The target is an AMP-binding enzyme C-terminal domain-containing protein from Bdelloidea.

Target sequence: MIIRGGVNIYPIEIENVIIEHPSVAEAQIFSIPDERYGEEVCAWIKLKPNAPKCEPNDITQFLTDKIAFFKIPKHIRIVDKFIMTPTGKVQKFKLSEAMVHELKERGDSKK

Starting antibody Fv: VH: QVQLVQSGAEVKKPGASVKVSCKAFGYTFTKYSIHWVRQAPGQGLEWVGWIYPKFAWKNYAQKFQGRVTMTRDTSISTAYMELSRLRSDDTAVYYCARKDNKLRALGIWGQGTMVTVSS VL: DIQMTQSPSSVSASVGDRVTIACRASESILLELNWYQQRPGKAPQLLIYAADRLQSGVPSRFSGSGSGTDFTLTINSLQPEDFATYYCQQDYNMPLTFGGGTKLEIK

Predicted complex (target, then binder):
Amino acid sequence: MIIRGGVNIYPIEIENVIIEHPSVAEAQIFSIPDERYGEEVCAWIKLKPNAPKCEPNDITQFLTDKIAFFKIPKHIRIVDKFIMTPTGKVQKFKLSEAMVHELKERGDSKK
Amino acid sequence: QVQLVQSGAEVKKPGASVKVSCKAFGYTFTKYSIHWVRQAPGQGLEWVGWIYPKFAWKNYAQKFQGRVTMTRDTSISTAYMELSRLRSDDTAVYYCARKDNKLRALGIWGQGTMVTVSS
Amino acid sequence: DIQMTQSPSSVSASVGDRVTIACRASESILLELNWYQQRPGKAPQLLIYAADRLQSGVPSRFSGSGSGTDFTLTINSLQPEDFATYYCQQDYNMPLTFGGGTKLEIK
């Protein structure tokens, strides 16, 4: 599903662990292109209504004792909604495109 | 400027406990996990455990389960490691280290605390 | 419980020499390998992360390579400050484990 450095990573495995976090309503695990690994793991997270404060790093630390470190998403975003088709299906390739665009904007600011 | 400063050397007898402190400077203490690593004289590095200060989430190496307790006080940006029922083979320098989330490596180390256990 | 084996345990070398240090993992750790330098009487310092990435401020004479189970730290043109002990550490899974160390001594 995701191939990172020649190793298969299955989004559903990570999604199933992340949703155990008490603040998380839904998680979408997908990949973006990566110079070193070919693909890199990303997560977009929707929180439960009225959830306590939850930052991307809190998700990282929640996963630290639950899955192998290389499976922990490198890029995590807390979002209000996912990108969907007109019929309401989440399109992971659209999330990937949006994430790539956002990271390019950040990378250009390093200059 | 980013640094971890540990408490001073300790000399203990077998059966006693020791509590080592690790005070963080120059960064937001609650955003990074703290790992504890020890080094017996003339020996290599051995991982003891970790704590995530924001929620006090922690895990210990199996060898130390039941004898080590990791805590923190976020109001003074300080992590603690307490080791009980000390034995002579617990004599070591104990380091705290901050894990860099992006590098996935122990990027900042305290100066170490020598704990000597002698009969 | 991933075992990390370093070789050699010690090396004698002269200033200007090229030194290679090996680290082997008991199972594949992909690229999740860090190297630390520890000078006598000091805390360890991060040298290399992710097998071959130099930490900020580390001189270019240091390099890392390898993947899977076999990794190498290379020091080109040794300097006096490089005489230290070097440790590999896997960052693939908890618990974190270190190699036994390689002490680099002046000949």

All structures and binding changes described here are computed predictions for each variant, not measurements.

## Round 1: H:Y52H

H:Y52H replaces a CDR-H2 tyrosine that hydrogen-bonds to the target's Asn57 and Asp58 and lies against Gln61. (Numbering is sequential along each chain; H: and L: mark the antibody's heavy and light chains, and target residues have no prefix.) For binding to the target, the mutation is predicted to be strongly detrimental. No reliable complex emerges, perhaps because the shorter histidine cannot reach the partners of the tyrosine hydroxyl.

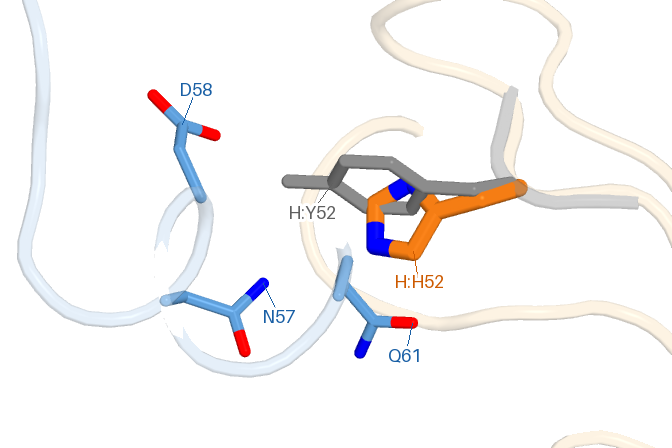
H:Y52H is laid onto the earlier design's pose, with the old side chain gray, the new one orange, and target Asn57, Asp58 and Gln61 blue. Here and below, any dashes link polar atoms that lie close in one sampled model; some don't hold up in repeat predictions, and the text doesn't count them.

## Round 2: L:D91G/L:Y92W

In CDR-L3, L:Asp91 rests against Phe69, while L:Tyr92 covers Phe70 and forms a main-chain hydrogen bond with Phe69. The L:D91G/L:Y92W variant's predicted affinity is roughly maintained, and the starting design remains the baseline. Glycine only grazes Phe69, but tryptophan keeps both of the tyrosine's interactions, which may explain the tolerance.

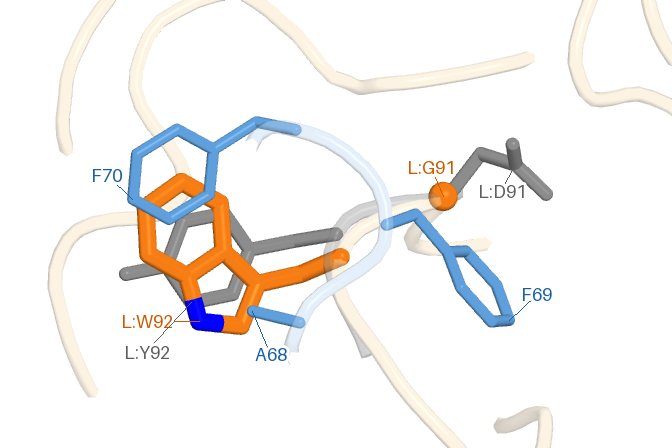
L:D91G/L:Y92W is shown with target Ala68, Phe69 and Phe70.

## Round 3: L:L96M

L:L96M alters another CDR-L3 residue that packs against Phe69. The mutation would seem to leave predicted affinity higher, and the variant becomes the baseline.

Methionine itself scarcely touches Phe69. Elsewhere, L:Leu31 gains contact with Arg36, L:Glu32 trades packing on Phe70 for a hydrogen bond to Tyr37, and L:Tyr92 adds a main-chain bond with Phe70. The benefit is probably indirect, with the flexible, unbranched side chain letting the light chain settle differently.

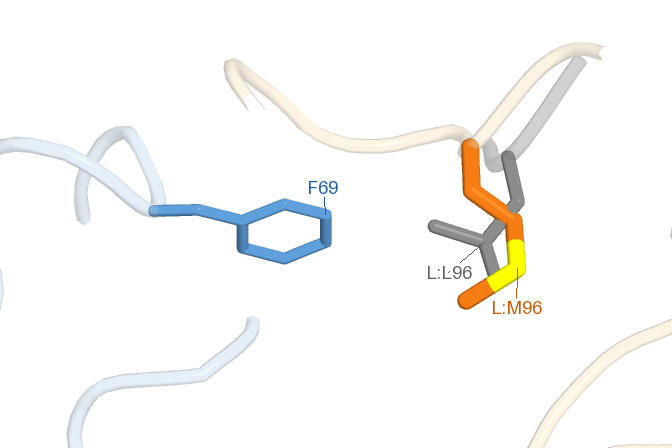
L:L96M is shown beside target Phe69.

## Round 4: H:W50R/H:Y52R

H:W50R/H:Y52R exchanges two CDR-H2 aromatics: H:Trp50 lies on Thr64 and Asp65, and H:Tyr52 engages Asn57, Asp58 and Gln61. Benchmarked against the baseline, the variant ranks far lower for predicted binding. Its placement on the target is uncertain. Despite the nearby aspartates, flexible cations apparently cannot stand in for this pair of rings.

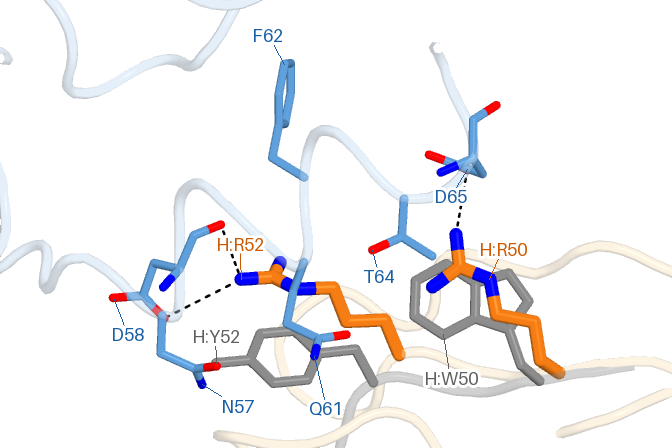
H:W50R/H:Y52R is shown with target Asn57, Asp58, Gln61, Phe62, Thr64 and Asp65.

## Round 5: L:N93D

L:Asn93 in CDR-L3 sits against Ala68. Given L:N93D, the variant is expected to about equal the baseline in binding, and it is not carried forward. Aspartate keeps the contact, suggesting that shape matters more here than charge.

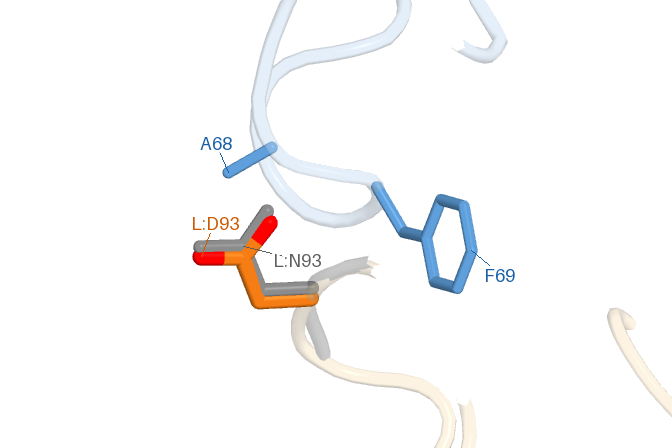
L:N93D is shown with target Ala68 and Phe69.

## Round 6: H:S33M/L:L30D

H:Ser33 in CDR-H1 just brushes Gln61, whereas L:Leu30 in CDR-L1 packs against Val7 and Phe70. The sequence containing H:S33M/L:L30D is predicted to bind far more loosely. It has no dependable bound arrangement. Burying a carboxylate against nonpolar side chains is a plausible cost, although the methionine may also contribute.

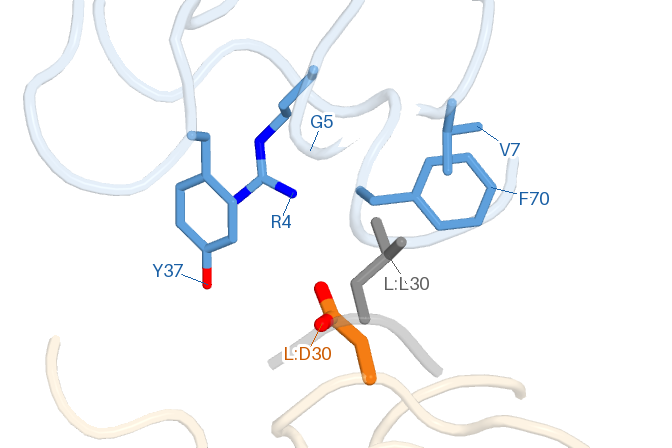
L:L30D is shown with target Arg4, Gly5, Val7, Tyr37 and Phe70.

## Round 7: L:Y92F

L:Y92F removes the hydroxyl from a residue that covers Phe70 and makes main-chain bonds with Phe69 and Phe70. For predicted binding, the mutation is essentially neutral, and the baseline stands. All these contacts persist, so the ring and backbone appear to do the work.

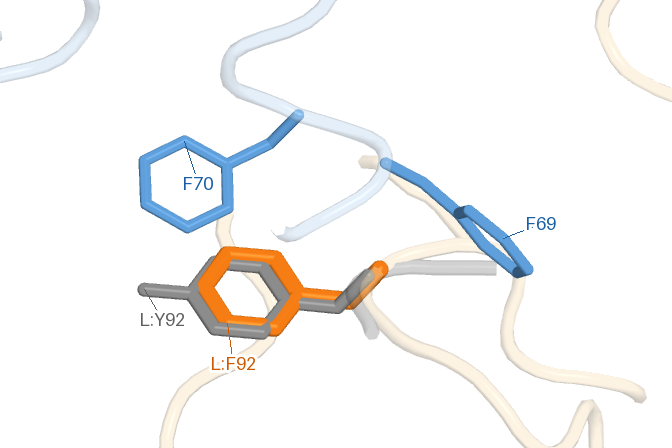
L:Y92F is shown with target Phe69 and Phe70.

## Round 8: H:W57R

H:Trp57 in CDR-H2 lies across the helical residues Gln61 and Phe62. The H:W57R variant's computed affinity decreases. Arginine hydrogen-bonds to Gln61 and forms a salt bridge with Asp65, but it gives up Phe62 and approaches the positive Lys66. H:Tyr52 also loses its bond to Asn57. The new polar contacts seemingly fail to repay these losses and the repulsion.

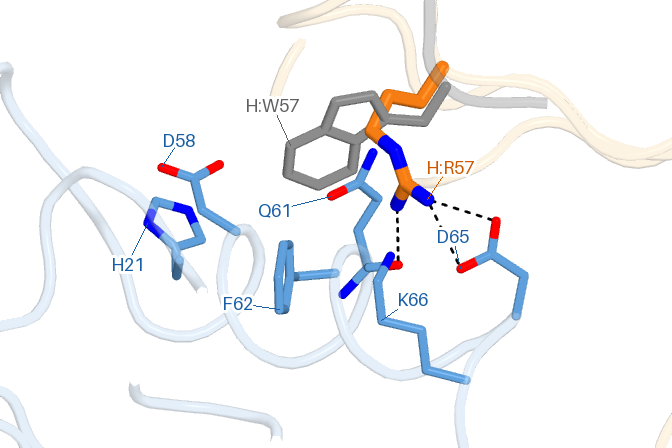
H:W57R is shown with target His21, Asp58, Gln61, Phe62, Asp65 and Lys66.

## Round 9: L:D52G/L:D91N

L:D52G/L:D91N removes two negative charges: L:Asp52 in CDR-L2 forms a salt bridge with Arg36, and L:Asp91 contacts Phe69. The pair would seem to leave predicted affinity much lower. No trustworthy complex is available to inspect. Loss of the salt bridge is a reasonable suspect, but the two effects cannot be separated.

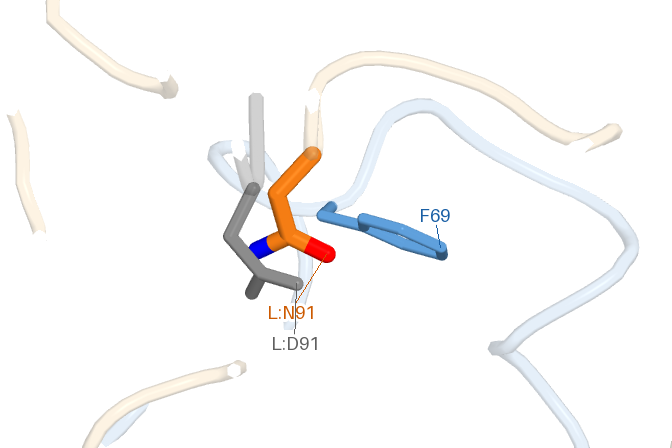
L:D91N is shown beside target Phe69.

## Round 10: L:E32D/L:A50Y

L:Glu32 in CDR-L1 pairs with Arg4 and hydrogen-bonds to Tyr37, while the backbone of L:Ala50 in CDR-L2 bonds to Arg36. Against the baseline, L:E32D/L:A50Y ranks lower for modelled binding. Tyrosine preserves the backbone bond, but aspartate hardly reaches Arg4 or Tyr37. The likeliest reading is that the carboxylate needs glutamate's extra methylene, though a cost from the bulky tyrosine is not excluded.

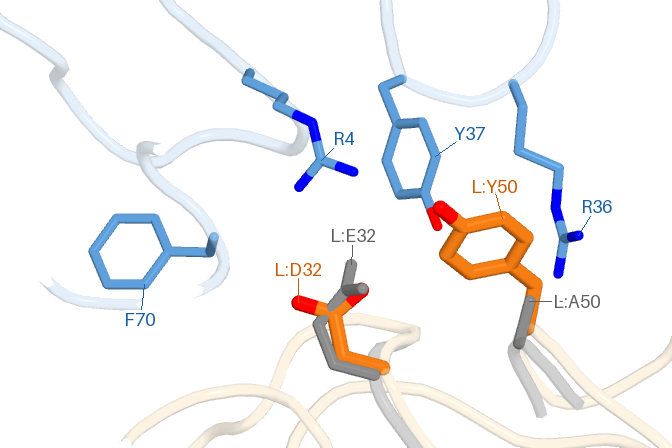
L:E32D/L:A50Y is shown with target Arg4, Arg36, Tyr37 and Phe70.

## Round 11: H:K99D

H:Lys99 in CDR-H3 makes only glancing contact with Phe69. Given H:K99D, the variant is expected to fall short of the baseline in binding. Aspartate finds no lasting partner on the target. H:Ser33 gains a bond to Gln61 and H:Arg104 packs against Phe69, but the bonds from H:Arg104 to the Ile72 backbone and from L:Tyr92 to the Phe70 backbone disappear. The charge reversal probably acts by disturbing neighbouring residues.

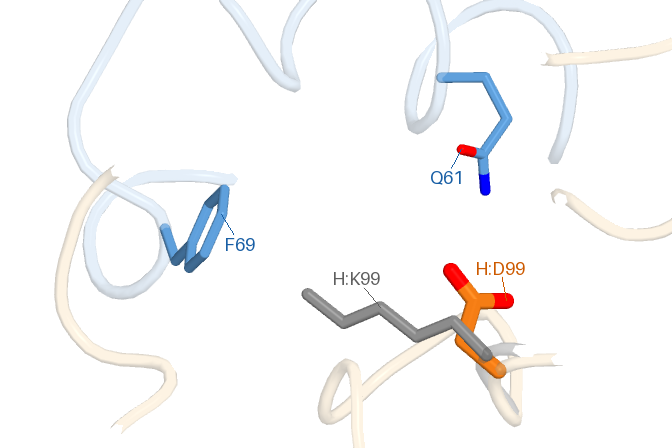
H:K99D is shown with target Gln61 and Phe69.

## Round 12: L:D91V/L:N93S

L:Asp91 and L:Asn93 rest on Phe69 and Ala68, respectively. The sequence containing L:D91V/L:N93S is modelled as binding more loosely. Valine retains Phe69, but serine lets go of Ala68. The bonds from L:Glu32 to Tyr37 and from L:Tyr92 to Phe70, both gained in round 3, also vanish, suggesting that the pair partly undoes that adjustment.

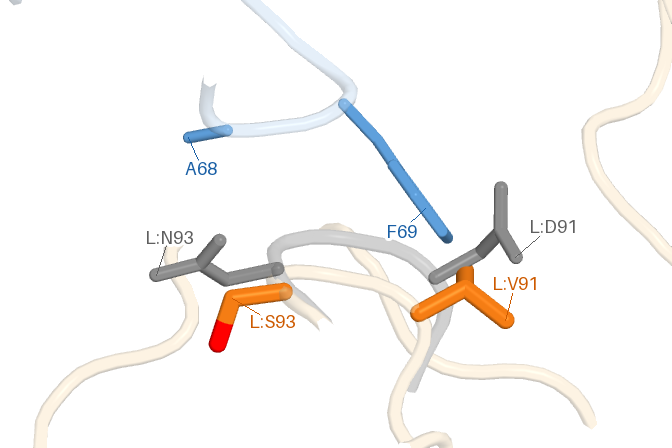
L:D91V/L:N93S is shown with target Ala68 and Phe69.

## Round 13: L:Y92W/L:M94R

L:Y92W/L:M94R enlarges the ring over Phe70 and replaces a CDR-L3 methionine that touches Thr64, Asp65 and Phe69. For binding to the target, the pair is predicted to be beneficial, and both mutations enter the baseline.

Tryptophan keeps the main-chain bonds with Phe69 and Phe70 and extends its packing to Val7. Arginine hydrogen-bonds to the Asp65 backbone and runs along Asp65, Lys66, Ile67 and Phe69, a role suited to its long stem and polar tip. The neutral result with L:Y92W in round 2 points toward arginine, but the accompanying mutation and baseline differ there, so neither change earns sole credit.

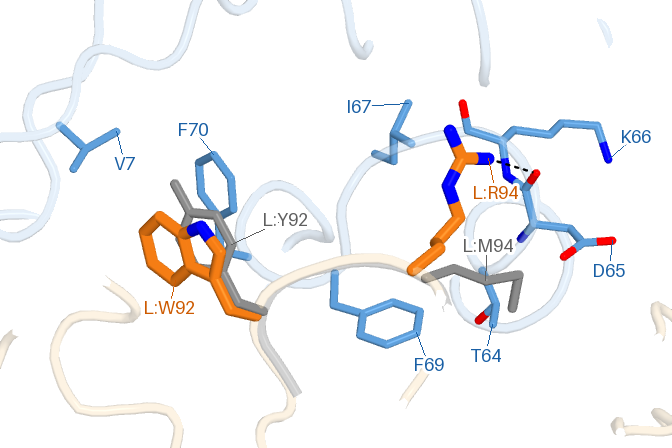
L:Y92W/L:M94R is shown with target Val7, Thr64, Asp65, Lys66, Ile67, Phe69 and Phe70.

## Round 14: H:Y32H/L:E32Y

H:Tyr32 in CDR-H1 lightly touches Asn57, while L:Glu32 holds Arg4 and Tyr37. The H:Y32H/L:E32Y variant's predicted affinity drops sharply. Its binding geometry is unresolved. Tyrosine cannot form the Arg4 salt bridge, an explanation consistent with round 10, although neither round tests that position alone.

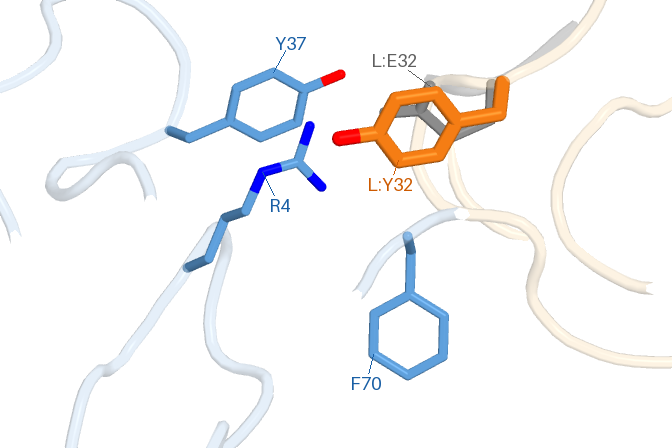
L:E32Y is laid onto the earlier design's pose beside target Arg4, Tyr37 and Phe70.

## Round 15: H:N101H/L:W92T

H:Asn101 in CDR-H3 hydrogen-bonds to Asn57 and Gln61 and contacts Thr60. L:Trp92 covers Val7 and Phe70 and makes main-chain bonds with both Phe69 and Phe70. It would seem that H:N101H/L:W92T leaves computed affinity far lower.

Histidine keeps the Gln61 bond but merely rests against Asn57, and threonine is left with only a packing contact to Phe69. These losses on both chains probably outweigh a new salt bridge between L:Arg94 and Asp65.

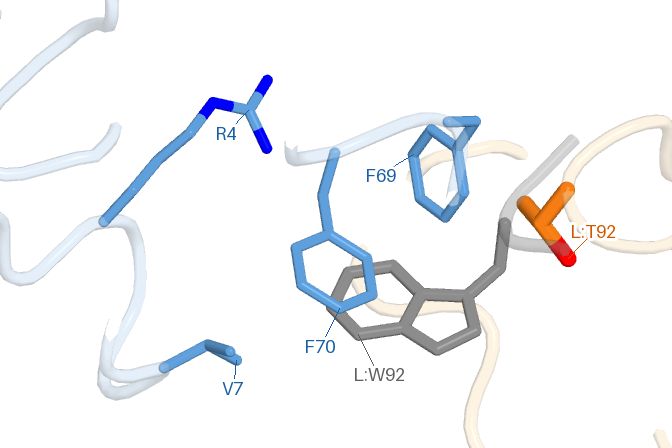
L:W92T is shown with target Arg4, Val7, Phe69 and Phe70.

## Round 16: H:N59R/H:N101S

H:N59R/H:N101S replaces two amides: H:Asn59 in CDR-H2 bonds to Asp65, and H:Asn101 bridges Asn57 and Gln61. Compared with the baseline, the variant ranks much lower for predicted binding. It cannot be placed on the target with confidence. Arginine may be too long for its site, serine too short for its bridge, or both.

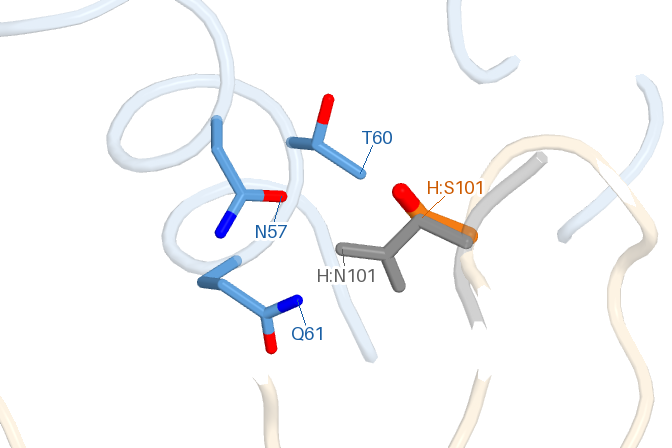
H:N101S is shown with target Asn57, Thr60 and Gln61.

## Round 17: H:K54D

H:Lys54 in CDR-H2 lies against Asp58 and forms a salt bridge with it. Given H:K54D, the variant is expected to fall far short of the baseline in binding. Two carboxylates now sit close together, and turning attraction into repulsion is the likely cause. H:Lys31 picks up a salt bridge to Asp58, apparently without compensating.

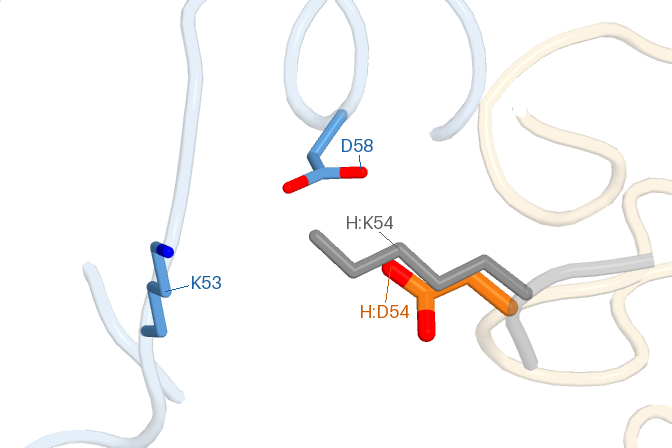
H:K54D is shown with target Lys53 and Asp58.

## Round 18: H:S33L/L:D91E

H:Ser33 only skims Gln61, and L:Asp91 now has similarly faint contact with Phe69. The sequence containing H:S33L/L:D91E is predicted to bind more tightly and becomes the baseline.

Leucine packs against Gln61 and Thr64, glutamate just grazes Phe69 and Phe70, and L:Arg94 loses its contact with Lys66. Leucine filling space beside the helix is the more visible explanation, but it is not isolated. Methionine at this position accompanies a large loss in round 6, so either side-chain shape or the partner mutation presumably makes the difference.

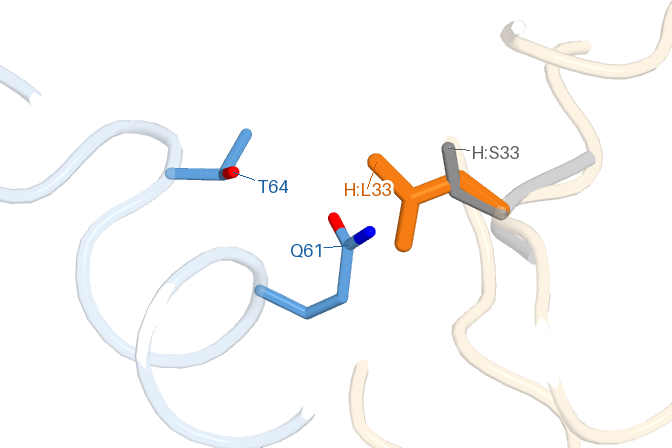
H:S33L is shown with target Gln61 and Thr64.

## The resulting design

The best design overall carries H:S33L/L:D91E/L:Y92W/L:M94R/L:L96M. It ranks far above the starting antibody for predicted binding, and its interface is modelled with moderate confidence.

Final sequence: VH: QVQLVQSGAEVKKPGASVKVSCKAFGYTFTKYLIHWVRQAPGQGLEWVGWIYPKFAWKNYAQKFQGRVTMTRDTSISTAYMELSRLRSDDTAVYYCARKDNKLRALGIWGQGTMVTVSS VL: DIQMTQSPSSVSASVGDRVTIACRASESILLELNWYQQRPGKAPQLLIYAADRLQSGVPSRFSGSGSGTDFTLTINSLQPEDFATYYCQQEWNRPMTFGGGTKLEIK

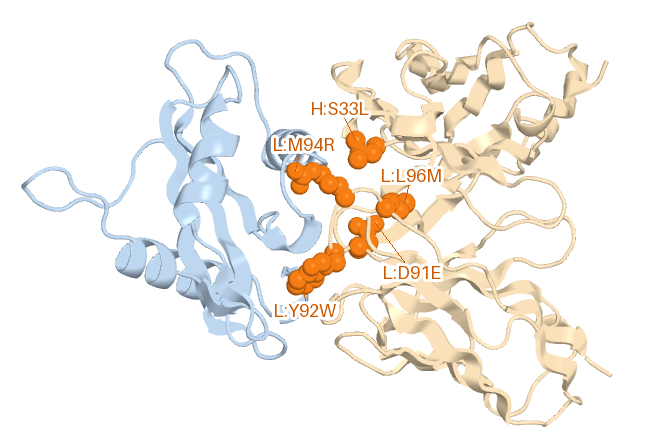
The whole final complex is shown with the target pale blue, the binder pale orange, and side chains that differ from the start as orange spheres.

## What the predictions favor

Along the target surface from Asn57 to Asp65, the predictions favor heavy-chain aromatics supported by well-placed polar groups. H:Tyr52, H:Trp57 and the positive H:Lys54 opposite Asp58 have the clearest support, since each is tested alone. Paired mutations also suggest keeping H:Trp50 and the amides H:Asn59 and H:Asn101, and using the nonpolar H:Leu33 against Gln61 and Thr64.

Around Phe69 and Phe70, they favor an aromatic at L:92, where tyrosine, phenylalanine and tryptophan all preserve main-chain bonding. The best combination joins L:Trp92 with the long L:Arg94 reaching the target backbone, the flexible L:Met96, and L:Glu91, whose own contribution is unclear. The target's Arg4 and Arg36 appear best served by the acidic L:Glu32 and L:Asp52, with a nonpolar residue kept at L:30.

The predictions disfavor trading the tested CDR-H2 rings for arginine and placing aspartate at H:54 or H:99. With less certainty, they also disfavor shortening or neutralizing L:Glu32, putting an acid at L:30, and removing the ring at L:92.